# Reading a minibinder's interface with a YtkA-like domain

The surface we are looking at is a set of β-strands bearing lysines, arginines and aromatic rings, bordered by loops rich in methionine and proline. It belongs to our target, a YtkA-like domain-containing protein from Campylobacterales, and an 81-residue minibinder covers it.

Here is the target: MKSKFILVAMLLASLSFGAAWEQSASVQNIKAAVSSNKPLVVGRNELVVTLKQQNKPIENAVVEVKAFMPAMPGMPAMESRGKAVRQGHGSYKTTVSLDMRGTWQLHIFVTTKEGKKYRLKTSATI

Here is the starting binder: SRKRRRFERRMARHQRAFERWLARRRRRYAAAGDEDAITVAAGGGGDDEEAFYTADELAQLPQDYANYMQRFRRAFERYLQ

A model of the two together, with the target as the first chain:
């Protein structure tokens, strides 16, 4: 049983006060919370990505979100990309299209001001 | 009809292929566990399109696929009209 992952996911979900939808991802010492003020729908969705490194907001990063549904037999892959606009305080806003119901992978590409590149992954089911 | 029989064979092939595809993903998850299924490497290779699924995602895929197949079937029925 991997109780560390369960506890972290529960704690992150509890920190989502006011968001209609939220998921988290991490890689190395980078953490992302991806949220929406509205329930996700088929079609365009506005997402906010909040990035932290060692509990400090990541400012001035270049952020892009890829919504991806992998191909399944008889169903081609689907993809939507959104470059994010900095909102301050480690927050970045973008829009992606989730063009059908199902499980979408969300890939978060982060390039820090120092030029370090990271990819974080989470998912959304709609 | 010949069109309906061809369609039904295609649908059956898709269903069998999906079951095999899903079984492979479930075996990968069972062998690797949650850590390997959600591991993301910084700057990594080009394997993100086939990224491992979590347990919750694997549980959802059959319903997702059934919904997709139903949409495809409805489109076929419209074509016949």
């Amino acid at each position: 049983m991997k109780s560390k992952f369960i506890l972290v996911a529960m704690l992150l979900a509890s920190l989502s006060f006011g968001a209609a939808w939220e998921q988290s991802a991490s890689v190395q010492n980078i953490k992302a919370a991806v949220s929406s003020n509205k329930p996700l729908v088929v079609g365009r969705n506005e997402l906010v990505v909040t990035l932290k490194q060692q509990n400090k907001p990541i400012e001035n990063a270049v952020v892009e979100v890829k919504a991806f549904m992998p191909a399944m037999p008889g169903m081609p892959a689907m993809e939507s990309r959104g470059k994010a606009v900095r909102q301050g305080h480690g927050s970045y806003k973008t829009t992606v299209s989730l063009d059908m119901r199902g499980t979408w992978q969300l890939h978060i590409f982060v390039t820090t001001k120092e030029g370090k590149k990271y990819r974080l992954k989470t998912s959304a089911t709609i | 009809s010949r069109k309906r029989r061809r369609f039904e064979r295609r649908m059956a092939r898709h269903q069998r292929a999906f079951e095999r595809w899903l079984a492979r993903r479930r075996r990968r998850y069972a062998a690797a566990g949650d850590e390997d299924a959600i591991t993301v490497a910084a700057g990594g290779g080009g394997d993100d399109e086939e990224a491992f699924y979590t347990a919750d995602e694997l549980a959802q895929l059959p319903q997702d696929y059934a919904n997709y197949m139903q949409r495809f079937r409805r489109a076929f029925e419209r074509y016949l009209q």

Every structure and outcome here is a prediction, with no experiment behind it. At each step we compare a variant with the working design, the best one so far.

## The second helix and the acidic loop

We begin with D64Q. The binder's Asp64 rests against target Gly102 and hydrogen-bonds to both the backbone and side chain of Thr103. Checked in silico, the substitution looks like a wash, so Asp64 stays. The pose shifts, and glutamine reaches target Met69 and Met72 but loses the bond to Thr103's side chain. Binder Gln60 picks up a bond to that threonine, perhaps compensating.

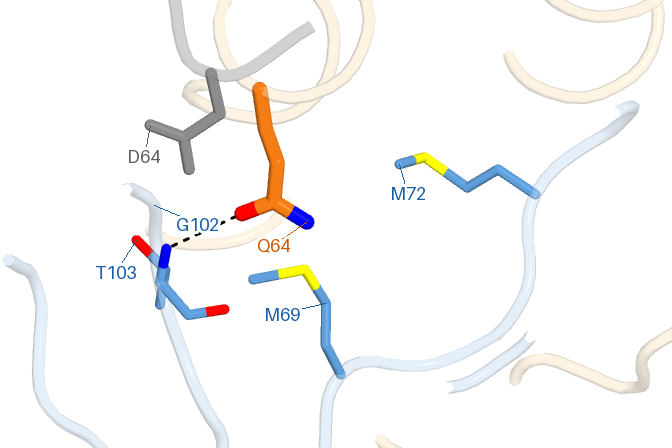
D64Q beside target Met69, Met72, Gly102 and Thr103, with the old side chain gray, the new one orange and target residues blue. Throughout, dashed lines are the polar contacts of just the one model drawn; the description keeps to bonds found in a majority of the models.

Next come D47E, in a loop, and R71I, in the second helix. Neither original residue has a steady target contact. This variant is predicted to bind better, and it becomes the working design. Glu47 grazes target Arg81 and Phe109, Ile71 finds no lasting partner, and binder Phe18 leaves target Met72. These contacts explain little, and this step alone cannot divide the credit.

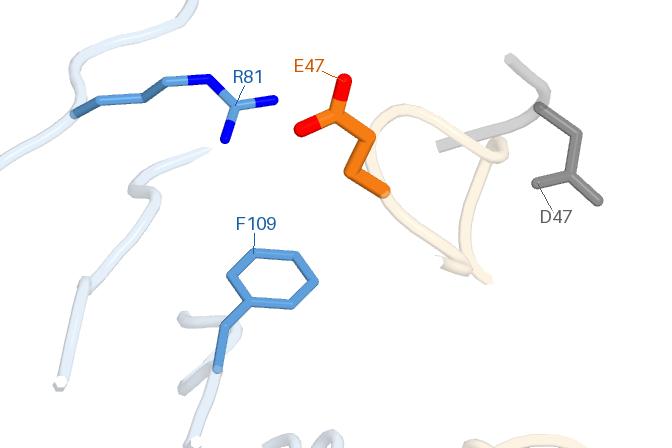
D47E near target Arg81 and Phe109, with the old binder laid onto the new pose.

## The helices over the methionine-rich loop

Now take Y65L with Y68W. Binder Tyr65 lies against target Met72 and bonds to the backbone of Pro73. Binder Tyr68 meets target Met72, Met75 and Met100 and bonds to the backbone of Arg101. As a result of the pair, predicted affinity falls sharply, and we keep the tyrosines. The variant cannot be placed reliably on the target. Plausibly this site needs a ring for the methionines and a hydroxyl for the backbone, at one position or both.

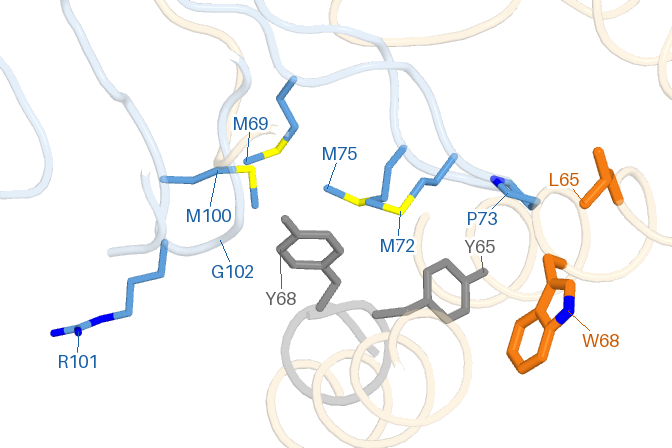
Y65L and Y68W laid onto the earlier pose, near target Met72, Pro73, Met75, Met100 and Arg101.

In the first helix we try A17E and F18V, where both original residues touch target Pro73. Modelled binding drops steeply, so neither is kept. Val18 still meets the proline, but Glu17 hardly does, the pose shifts, and binder Tyr65 loses its backbone bond. A charge beside a nonpolar ring, the loss of aromatic bulk, or both could be responsible.

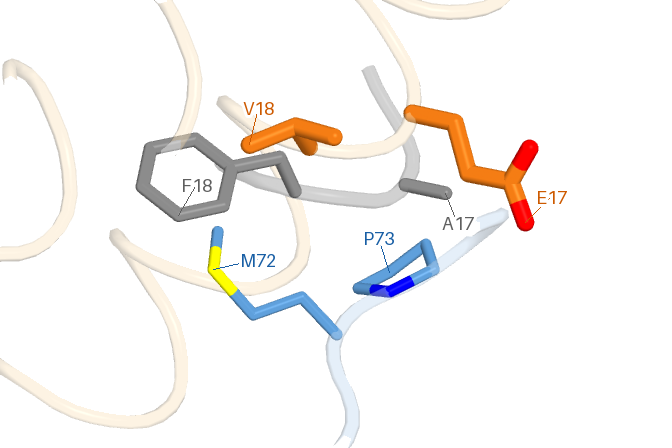
A17E and F18V beside target Met72 and Pro73.

Along the same helix, W21I replaces a tryptophan covering target Met72 and Pro73. In silico it looks like an even trade, and Trp21 remains. Isoleucine holds only the proline, but in the shifted pose binder Phe18 takes up the methionine, which may cushion the loss.

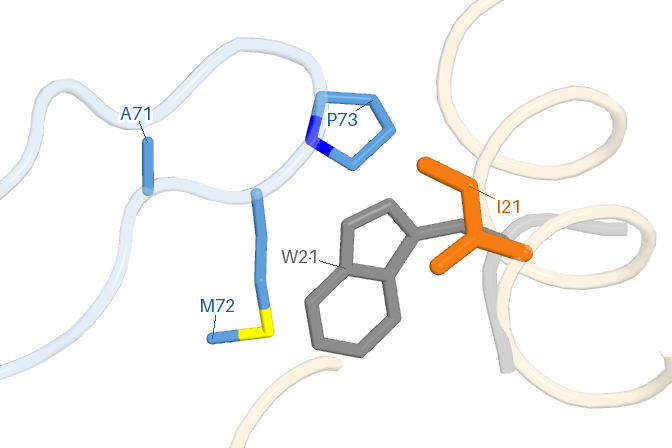
W21I beside target Ala71, Met72 and Pro73.

## Facing the target's strands

A51Y enlarges a residue in the binder's second strand that just brushes target Gln105 and Lys121. The variant is expected to bind about as well, so we keep alanine. Tyrosine only skims target Gln105 and His107, suggesting that its ring finds no pocket.

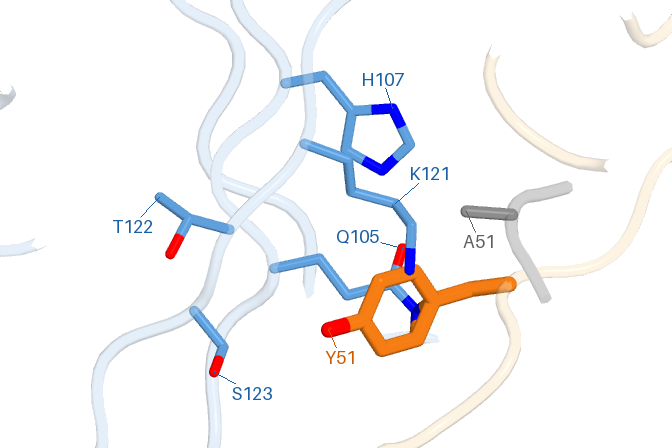
A51Y near target Gln105, His107 and Lys121.

E57M changes a second-helix glutamate that touches target Thr103 and Ser123 and forms a salt bridge with Lys121. With this substitution computed affinity increases, and we carry it forward. Methionine lies against target Thr103 and Gln105, and the pose shifts: binder Phe18, Ala42 and Glu50 gain contacts with target Met72, Phe68 and Arg119, respectively. The salt bridge goes, as do hydrogen bonds from binder Phe52 and Tyr68. A flexible, uncharged side chain may allow a better overall fit that outweighs those losses.

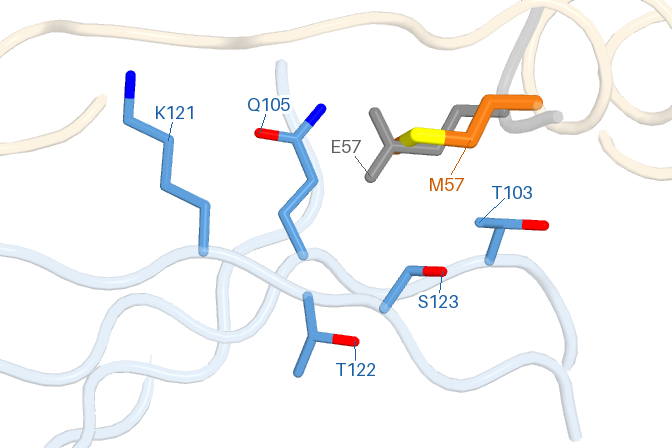
E57M among target Thr103, Gln105, Lys121 and Ser123.

## The helical rim

We try R25L at a first-helix position with no steady target partner. Predicted binding holds steady, and Arg25 stays. Leucine finds no partner either, which probably explains why little changes despite some shuffling of contacts elsewhere.

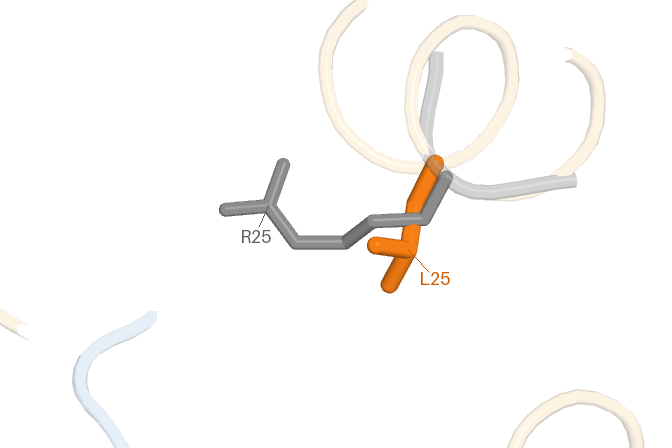
R25L with the old binder laid onto the new pose and no target residue close enough to draw.

F72V shrinks a second-helix residue that only grazes target Gly74. Checked in silico, it looks like an upgrade, and it joins the working design. Valine makes no steady contact itself. However, binder Asp64 now rests on target Thr103, binder Asn67 bonds to the backbone of target Arg101, and binder Tyr68 reaches target Met78. Removing the ring may let its neighbors settle closer.

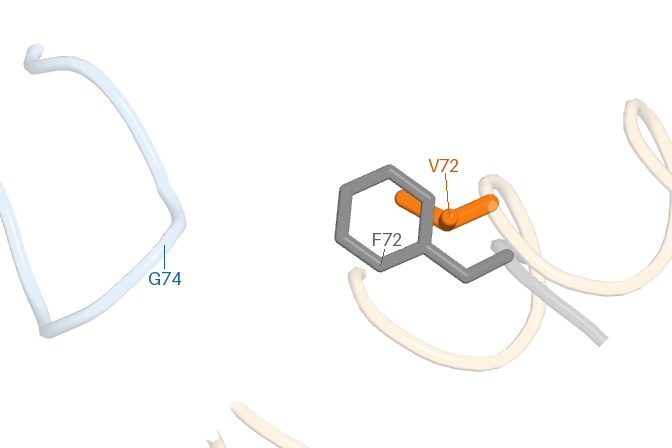
F72V near target Gly74.

## The binder's strands

In the first strand, T39I replaces a threonine in slight contact with target Lys121. This is predicted to leave the binder just as able to bind, so Thr39 stays. Isoleucine makes the same glancing contact, as we might expect when one β-branched residue replaces another.

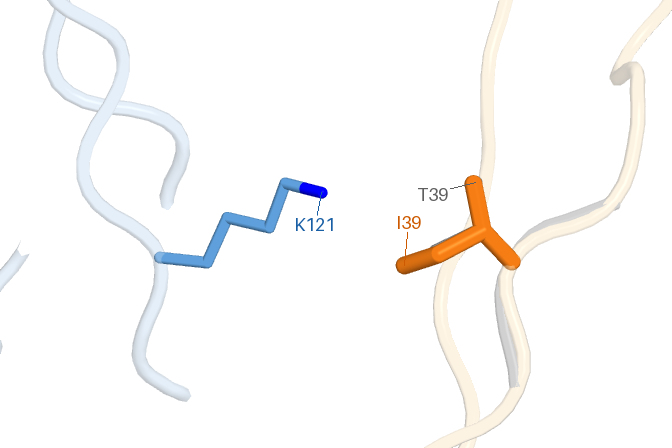
T39I near target Lys121.

In the second strand, Y53I replaces a tyrosine that lightly touches target Pro70 and Gln105. Predicted affinity decreases, and we retain tyrosine. Isoleucine has no steady contact. Meanwhile binder Asp48 loses target Arg81 and Phe109, and binder Glu50 loses its salt bridge to target Lys121. The ring may help position this acidic stretch.

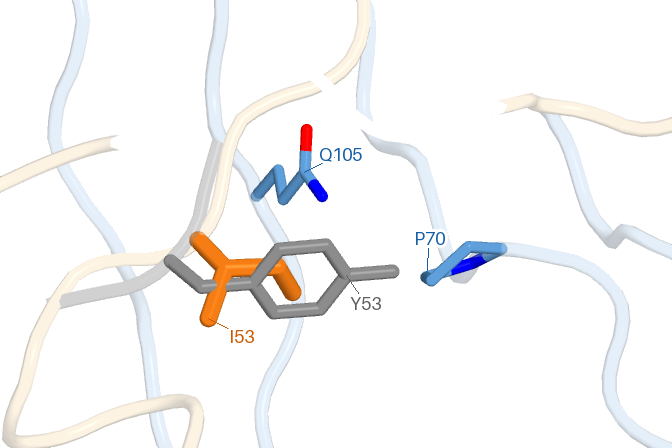
Y53I near target Pro70 and Gln105.

## Hydrogen bonds along the backbone

We try N67D, putting a charge on the binder residue that bonds to the backbone of target Arg101. Modelled binding holds steady, and Asn67 stays. Aspartate loses that bond, presumably because its side chain cannot donate one, and binder Asp48 loses its salt bridges to target Lys66 and Arg81. The contacts do not explain why this costs so little.

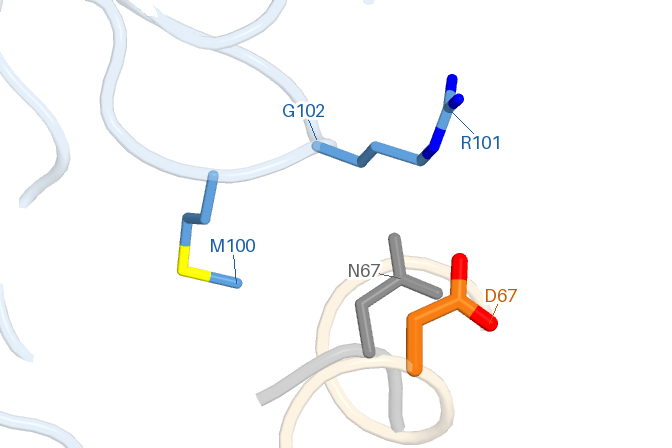
N67D near target Met100, Arg101 and Gly102.

Now we pair N67D with E47D, reverting a loop glutamate that currently has no steady contact. In silico this looks like a wash, and the working design stands. Asp67 again lacks a partner, while Asp47 makes a backbone hydrogen bond with target Arg119. Since N67D alone is neutral, the reversion seems harmless. That hints that R71I supplies the earlier gain, although the design has changed since.

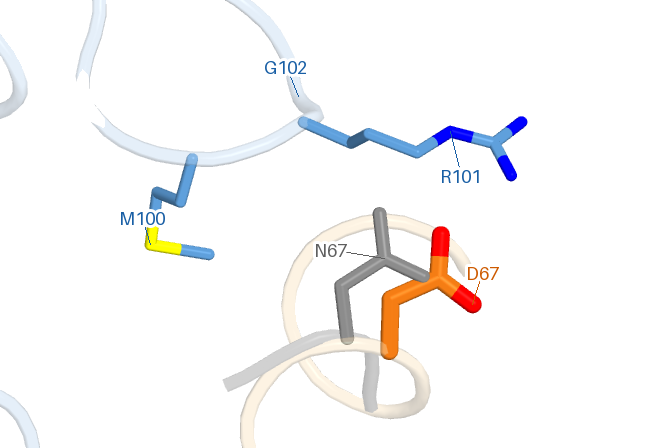
N67D in the paired variant, near target Met100, Arg101 and Gly102.

## Across loop and sheet

F18I and F52G change two rings at once. Binder Phe18 covers target Met72 and Pro73. Binder Phe52 lies across target Gln105, His107, Lys121 and Thr122, with a backbone hydrogen bond to Gln105. The variant is expected to bind far less well, and we set it aside. Ile18 keeps both partners, whereas Gly52 scarcely reaches Gln105 and Lys121, and the pose shifts. Suspicion falls on glycine, which removes the side chain and tends to loosen strands, but neither substitution is tested alone.

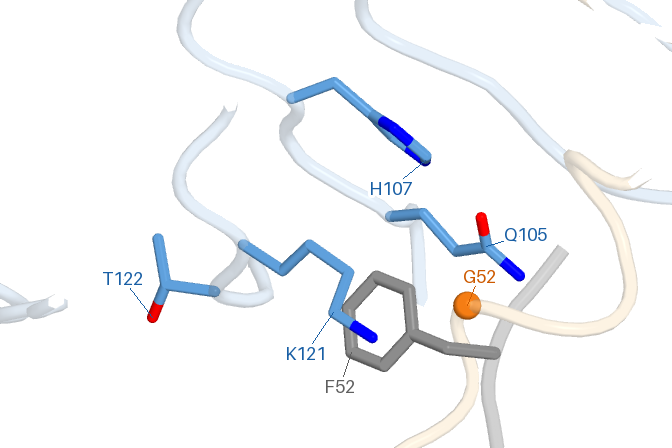
F52G opposite target Gln105, His107, Lys121 and Thr122.

## Around the perimeter

Consider H14N with T39R. Binder His14, in the first helix, rests on target Gly74, and binder Thr39 brushes target Lys121. Computed affinity holds, and neither substitution is adopted. Asn14 only skims target Pro73 and Gly74, while Arg39 puts a positive charge near the lysine. Perhaps these flexible side chains have room to soften the repulsion.

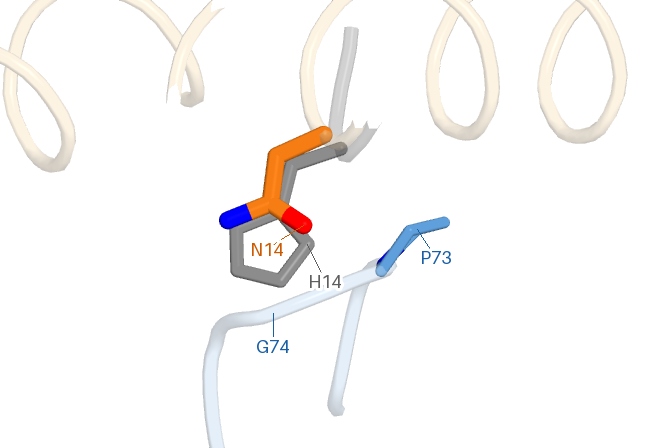
H14N near target Pro73 and Gly74.

We try D36P with Q60R. Binder Asp36 sits in a loop without a steady contact, and Gln60, in the second helix, grazes target Thr103. Predicted binding stays level, so we keep the originals. Pro36 remains unengaged, while Arg60 hydrogen-bonds to target Thr103 and Thr125. Losing the salt bridge from binder Asp48 to target Lys66 may offset that, though the same loss is tolerated elsewhere.

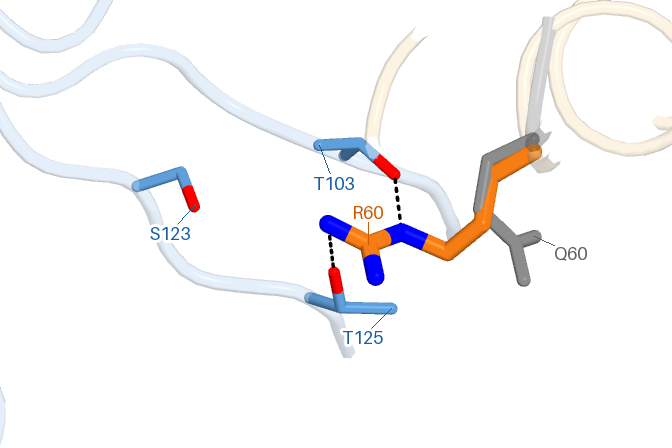
Q60R near target Thr103, Ser123 and Thr125.

I71L reshapes a second-helix side chain that now just reaches target Met100. In silico it looks like a tie, and Ile71 stays. Leucine makes the same light contact, so either nonpolar shape seems to serve.

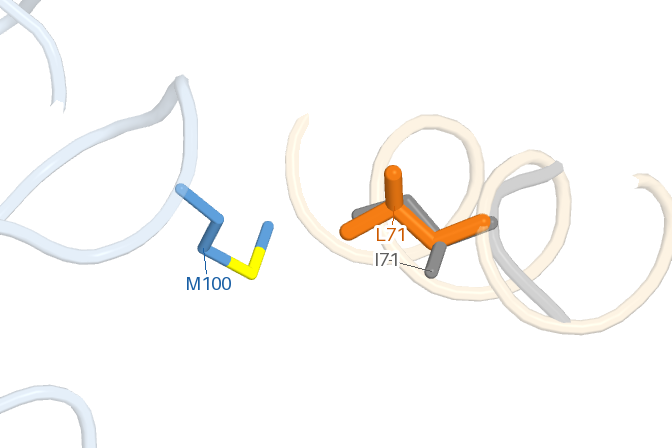
I71L near target Met100.

## The whole interface

The best design carries D47E, E57M, R71I and F72V. It is predicted to bind far better than the start, with a confidently modelled interface.

Here is its sequence: SRKRRRFERRMARHQRAFERWLARRRRRYAAAGDEDAITVAAGGGGEDEEAFYTADMLAQLPQDYANYMQIVRRAFERYLQ

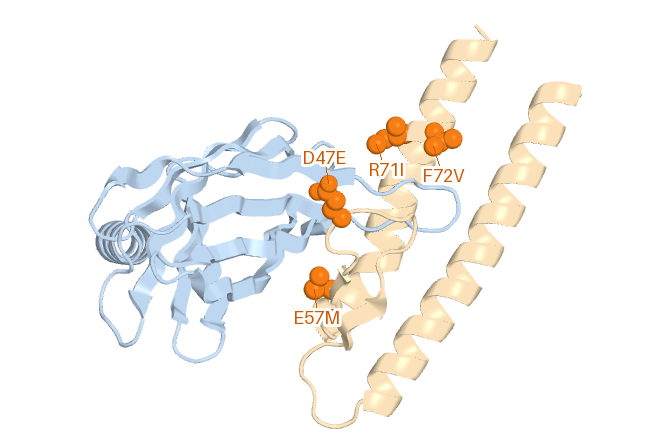
The final complex, with the target pale blue, the binder pale orange and side chains that differ from the start as orange spheres.

So what does this target want? Over its methionine-rich loops, the predictions favor binder tyrosines at 65 and 68, with small Ala17 and bulky, nonpolar Phe18 against target Pro73. Over its strands, they favor binder Phe52, a supporting Tyr53 and uncharged methionine at 57. Remember that the evidence for 17, 18, 52, 65 and 68 comes from paired substitutions.

Binder Asp48 and Glu50 complement the target's positive charges, and binder Asp64 bonds to target Thr103, although individual polar contacts often appear expendable. At the binder's rim, the predictions favor valine over phenylalanine at 72 and, tentatively, an aliphatic residue at 71. They argue against replacing both helical tyrosines together, adding charge while trimming bulk beside target Pro73, and stripping aromatic rings from the binder's second strand.